The target was the phage XkdN-like protein from Desulfosporosinus.

Target sequence: MLPVIYKLDQDRTLKLGFRGIARLEKVFGANVDKWNLKELSFEQIAEILAEALRREIPDITADKVMDLVDDYSDINTAIKKTFECINETFGKNEETAVEKSQTTPPEVVN

Starting minibinder sequence: SSMRETRIIFRFREIAANFYFDGESEETLARRVVRASGGLISRSEVKRIAREAIKKNDNSPDQFRAFIKKLASLLEEKMKEAQ

All structures and outcomes described here were computed, and each verdict reflects a prediction about the interface rather than a measured affinity.

## Mutant 1: S2→D and F64→L

The binder substitutions S2→D, in the N-terminal loop, and F64→L, in helix 4, together decreased predicted affinity relative to the starting design. The first added a negative charge, and the second exchanged an aromatic ring for a smaller aliphatic group. Neither sequence could be placed reliably on the target, so no contacts could explain the difference. The starting design remained the parent.

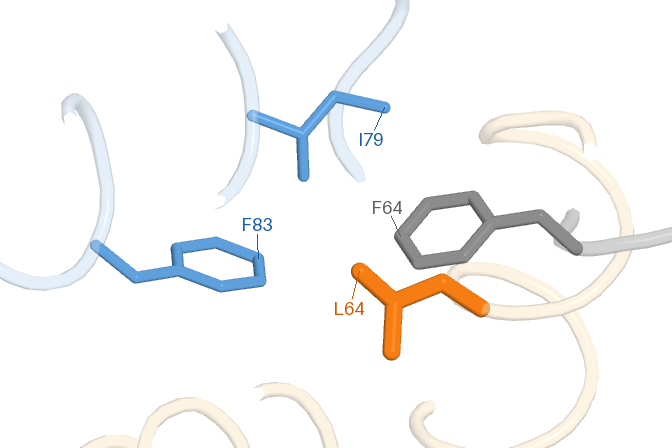
Binder F64→L is shown with target I79 and F83, with the old side chain in gray, the new one in orange and target residues in blue, as in all close-ups. The close-ups each come from a single predicted structure, whose polar contacts are dashed; the description keeps to bonds found in a majority of the models.

## Mutant 2: S73→D

S73→D, in binder helix 4, was predicted to be advantageous. Whereas the serine-bearing parent had no dependable binding mode, D73 lay against K38 in a target loop and formed a salt bridge with it. A carboxylate can pair with the lysine's positive charge as a neutral hydroxyl cannot, which probably helped to settle the binder in one position. This mutant became the parent.

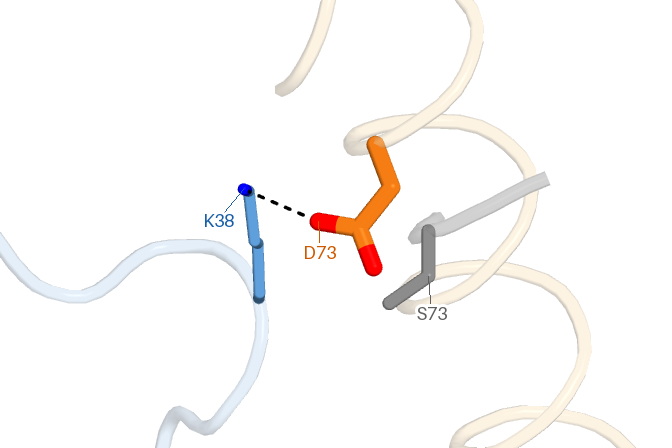
Binder S73→D is shown with target K38.

## Mutant 3: E14→L and R35→K

Combining E14→L in helix 1 with R35→K in helix 2 gave a predicted loss. In the parent, binder E14 touched target F83, E84 and N87 and hydrogen-bonded to N87, while binder R35 formed a salt bridge with target E99. The mutant's placement was uncertain. Leucine could not supply the side-chain hydrogen bond, and lysine kept the charge of arginine with less reach. Either might have mattered, and neither was kept.

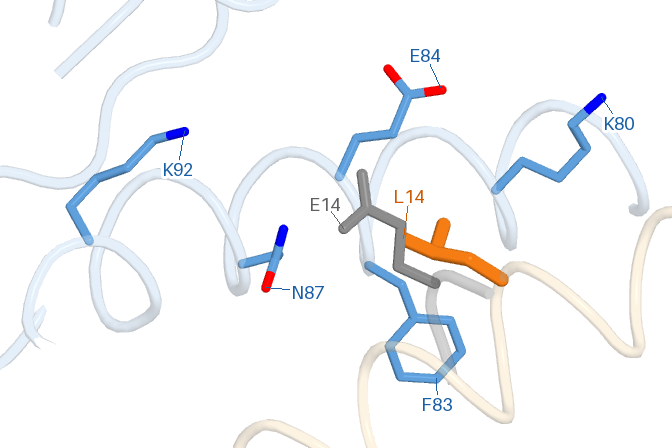
Binder E14→L is shown with target K80, F83, E84, N87 and K92.

## Mutant 4: R11→K

The calculation strongly disfavored R11→K in helix 1. Binder R11 had only grazed target N87, yet with lysine the complex no longer had a well-defined arrangement. Such a marginal contact did not explain so large an effect from a substitution that preserved charge. The parent was unchanged.

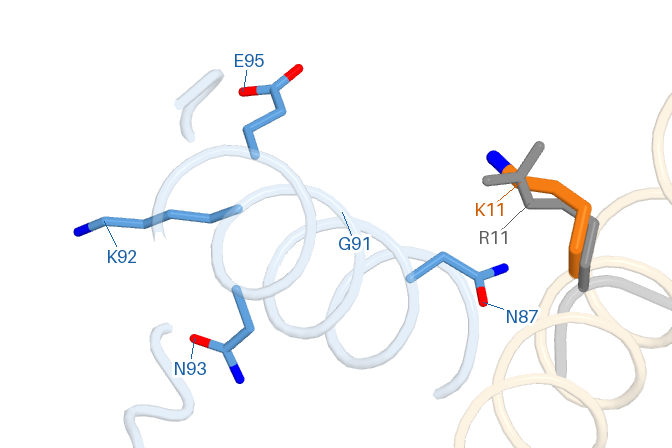
Binder R11→K is shown with target N87, G91, K92, N93 and E95.

## Mutant 5: I9→A and K69→F

With I9→A in helix 1 and K69→F in helix 4, predicted affinity fell sharply. Binder I9 had rested against target L37, and binder K69 had formed a salt bridge with E39 in the same target loop. Alanine offered less nonpolar surface and phenylalanine no charge, so the pair may have loosened the hold on this loop from two sides. No reliable complex emerged, and the effects could not be separated. Both substitutions were discarded.

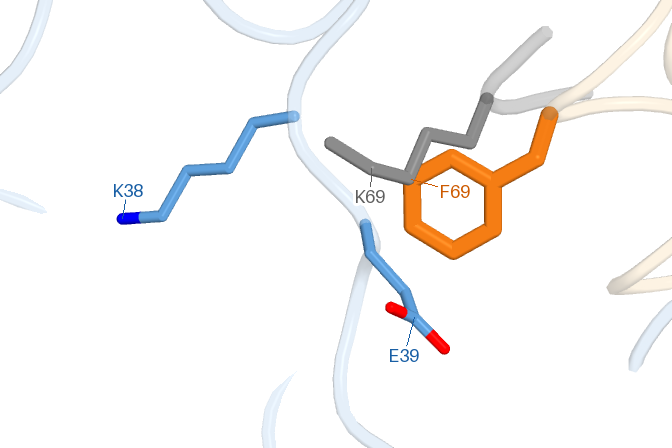
Binder K69→F is shown with target K38 and E39.

## Mutant 6: R11→S and R35→K

The mutant carrying R11→S in helix 1 and R35→K in helix 2 was predicted to bind much more weakly. The parent's light contact from R11 to target N87 and its salt bridge from R35 to target E99 gave way to an unresolved binding mode. Both replacements at position 11 had now accompanied large losses, but R35→K had also appeared in an unfavorable pair, so the cause remained ambiguous. The parent was retained.

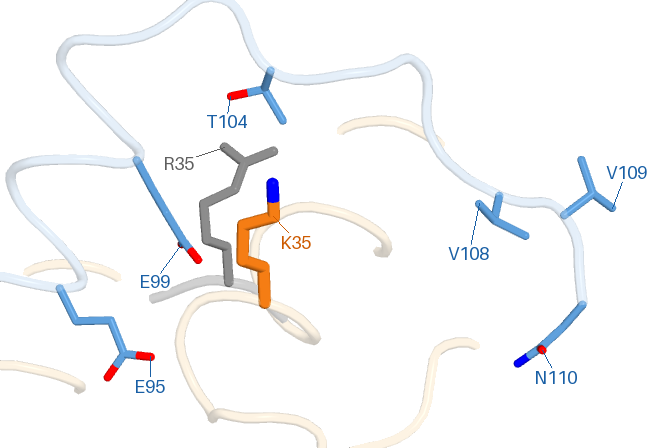
Binder R35→K is shown with target E95, E99, T104, V108, V109 and N110.

## Mutant 7: E45→D

E45→D, in helix 3, was predicted to be damaging. Binder E45 had no persistent contact with the target, so the interface did not account for the loss or for the mutant's uncertain placement. Aspartate generally suits helices less well than glutamate, making an effect on the binder's own fold possible. It was not carried forward.

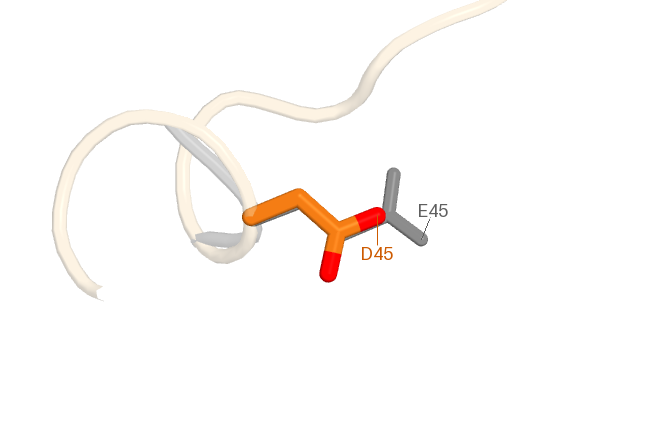
Binder E45→D is shown with the mutant overlaid on the parent's pose and no target residue near enough to draw.

## Mutant 8: R32→D and E76→L

A large predicted loss followed R32→D in helix 2 together with E76→L in helix 4. Binder R32 had not engaged the target consistently, whereas binder E76 shared target K38 with D73 as a salt-bridge partner. Removing that carboxylate was a plausible reason why the mutant could not be positioned reliably, although the charge reversal at 32 might also have disturbed the binder. Neither substitution was retained.

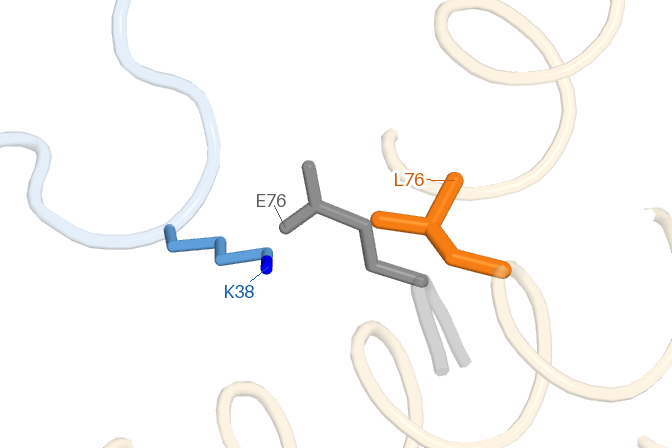
Binder E76→L is shown with target K38.

## Mutant 9: F10→D and R13→F

F10→D and R13→F, both in helix 1, were together predicted to be highly damaging. Binder F10 had nestled among target V32, W35, L37, F83, I86 and F90, and its backbone hydrogen-bonded to N87. Binder R13 had lain against target L40 and F83 and hydrogen-bonded to the L37 backbone. The mutant lacked a trustworthy binding mode. Burying aspartate in such a hydrophobic pocket would be costly, and the phenylalanine side chain at 13 could not donate a hydrogen bond, but neither explanation was tested alone. The parent stood.

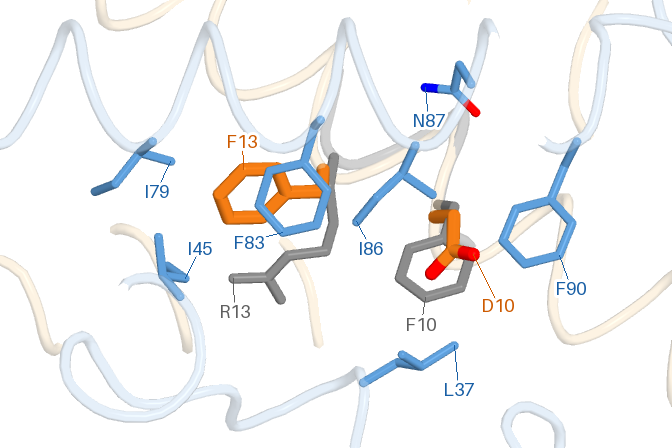
Binder F10→D and R13→F are shown, with the mutant overlaid on the parent's pose, beside target L37, I45, I79, F83, I86, N87 and F90.

## Mutant 10: R11→K and R13→Y

Predicted affinity increased greatly with R11→K and R13→Y in helix 1. Binder K11 sat against target N87, which arginine had only brushed. Binder Y13 preserved the hydrogen bond to the target L37 backbone and the packing against L40 and F83. Elsewhere, binder T6 gained contact with target V32, while binder E14 stopped packing against N87 and came close to the like-charged target E84.

This sequence differed from mutant 4 only at position 13, so tyrosine made the difference when K11 was present. Its rigid ring may have fitted the nonpolar surface better than flexible, charged arginine, while its hydroxyl could still donate a hydrogen bond. Whether K11 itself helped alongside Y13 was unknown. Both substitutions passed into the new parent.

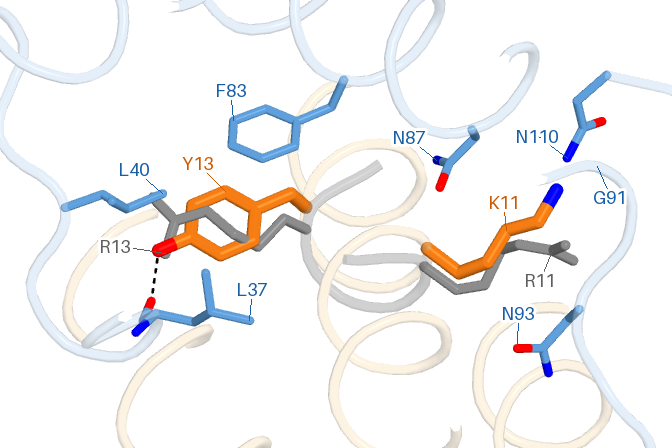
Binder R11→K and R13→Y are shown with target L37, L40, F83, N87, G91, N93 and N110.

## Mutant 11: R43→E

R43→E, in helix 3, was predicted to be tolerated, with no clear gain. Neither side chain made a lasting contact with the target, consistent with a position where even charge reversal mattered little. Mutant 10 remained the parent.

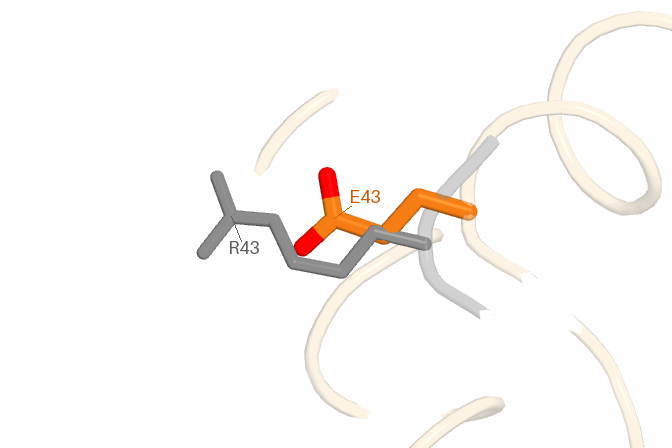
Binder R43→E is shown, with no target residue within drawing range.

## Mutant 12: R4→H

Predicted affinity was essentially unchanged by R4→H near the start of helix 1. Although this helix carried much of the interface, neither arginine nor histidine here engaged the target steadily, so there was apparently little to lose. The parent kept R4.

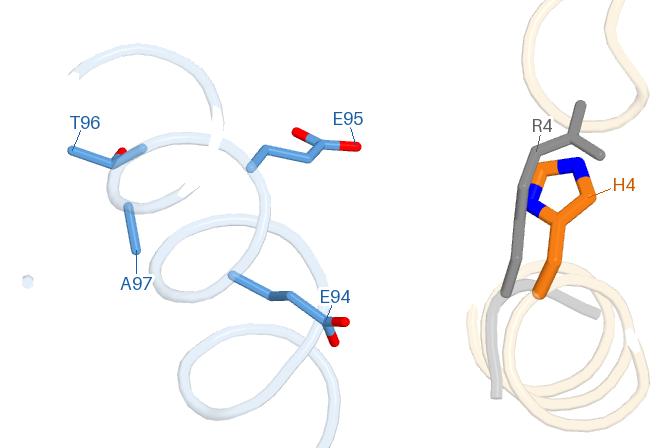
Binder R4→H is shown with target E94, E95, T96 and A97.

## Mutant 13: N18→W

The calculation was indifferent to N18→W in helix 1. Tryptophan, like asparagine, only skimmed target K80, suggesting that the large ring found no pocket at this edge of the interface. The close approach of binder E14 to target E84 disappeared without a net predicted benefit. The substitution was not adopted.

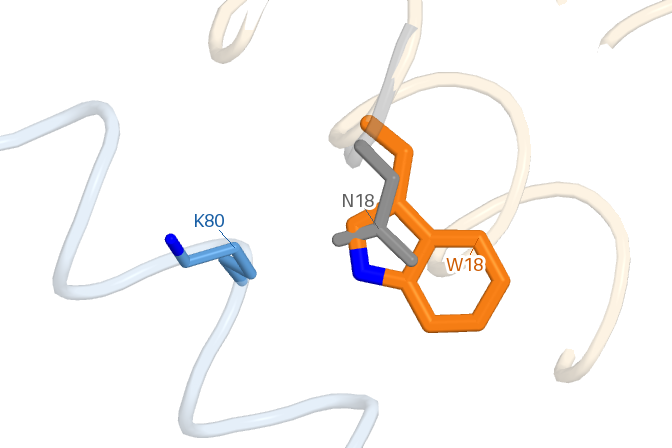
Binder N18→W is shown with target K80.

## Mutant 14: K69→A

K69→A, in helix 4, produced neither a predicted gain nor a loss. The salt bridge from binder K69 to target E39 was removed, and alanine made only a faint contact with target K38. The bridge therefore seemed dispensable in this parent. That pointed toward I9→A or the bulk of F69 as causes in mutant 5, although that mutant had a different parent. K69 was retained.

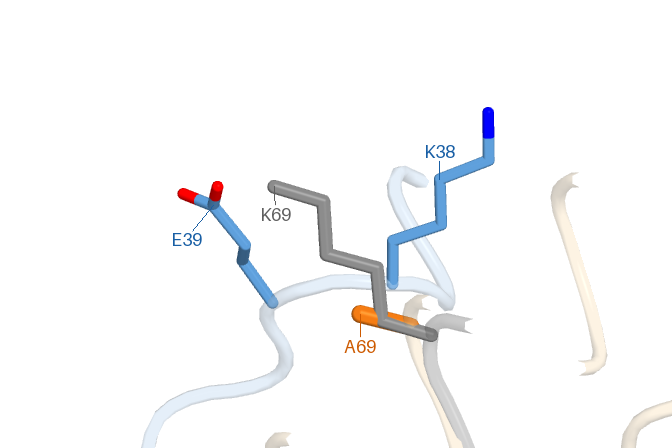
Binder K69→A is shown with target K38 and E39.

## Mutant 15: Y13→K and R35→D

Y13→K in helix 1, paired with R35→D in helix 2, caused a steep decrease in predicted affinity. Binder Y13 had covered target L40 and F83 and hydrogen-bonded to the L37 backbone, whereas R35 had no steady partner on the target in this parent. The mutant's position was poorly determined. Losing the aromatic ring was the likelier cause, since lysine could still donate a hydrogen bond, but a contribution from the charge reversal at 35 could not be excluded. Both substitutions were rejected.

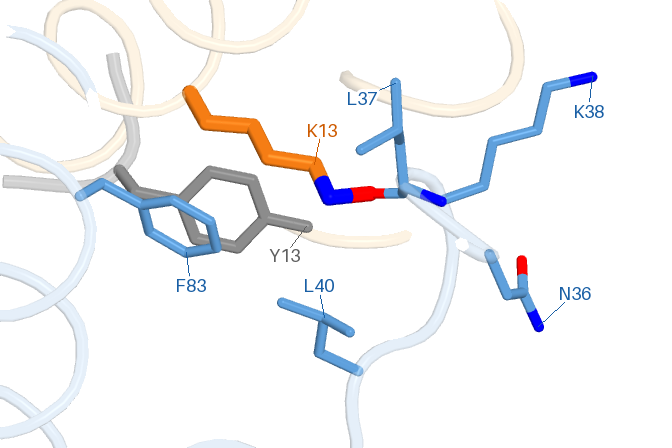
Binder Y13→K is shown with target N36, L37, K38, L40 and F83.

## Mutant 16: R4→S

With R4→S in helix 1, the binder was predicted to bind about as tightly as the parent. Serine, like arginine, formed no consistent target contact. Together with R4→H, this suggested that neither length nor positive charge was needed here. The parent was left as it was.

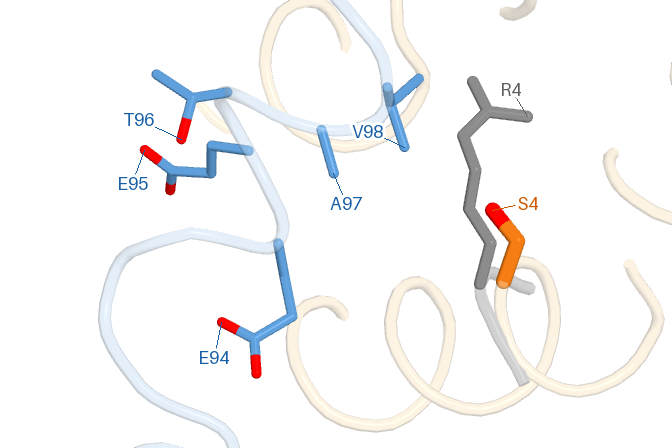
Binder R4→S is shown with target E94, E95, T96, A97 and V98.

## Final design

Mutant 10 was the best design overall, carrying R11→K, R13→Y and S73→D. It was predicted to bind far more tightly than the starting design, through a confidently modelled interface.

Final sequence: SSMRETRIIFKFYEIAANFYFDGESEETLARRVVRASGGLISRSEVKRIAREAIKKNDNSPDQFRAFIKKLADLLEEKMKEAQ

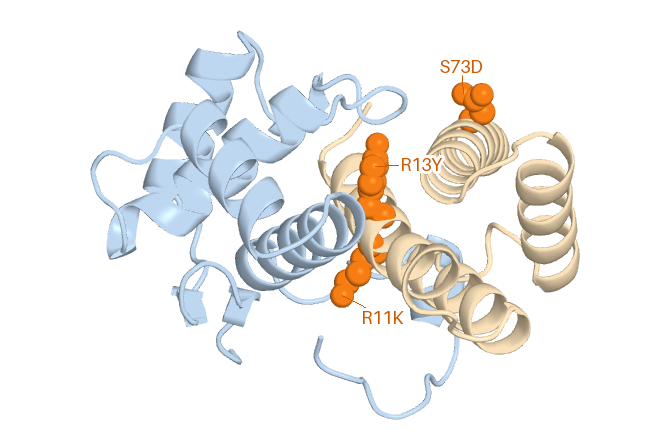
The whole final complex is shown with the target in pale blue, the binder in pale orange and the side chains that differ from the start as orange spheres.

## What the predictions favored

The predictions favored a binder whose helix 1 covered the target's hydrophobic patch. Binder F10 supplied a large nonpolar group among target V32, W35, L37, F83, I86 and F90, flanked by M3, T6 and I9, while binder F21 and F64 met target I79. At position 13, tyrosine was preferred, combining a ring against target L40 and F83 with a hydrogen bond to the L37 backbone.

Around this core, the models placed acidic side chains opposite target lysines: binder D73 and E76 at K38, and D22 at K80. Of these, only D73 was tested alone. Binder R7 paired with target E94, and binder K11 and E14 met target N87, although K11 was favored only together with Y13. Binder positions 4, 18, 43 and 69 accepted the single substitutions tried, without benefit.

The calculations argued against putting charge at position 10, shrinking I9, replacing Y13 with lysine, or removing the polar groups of E14 and E76, though each warning came from a double mutant. The predicted loss with E45→D also showed that a conservative substitution away from the interface was not necessarily harmless.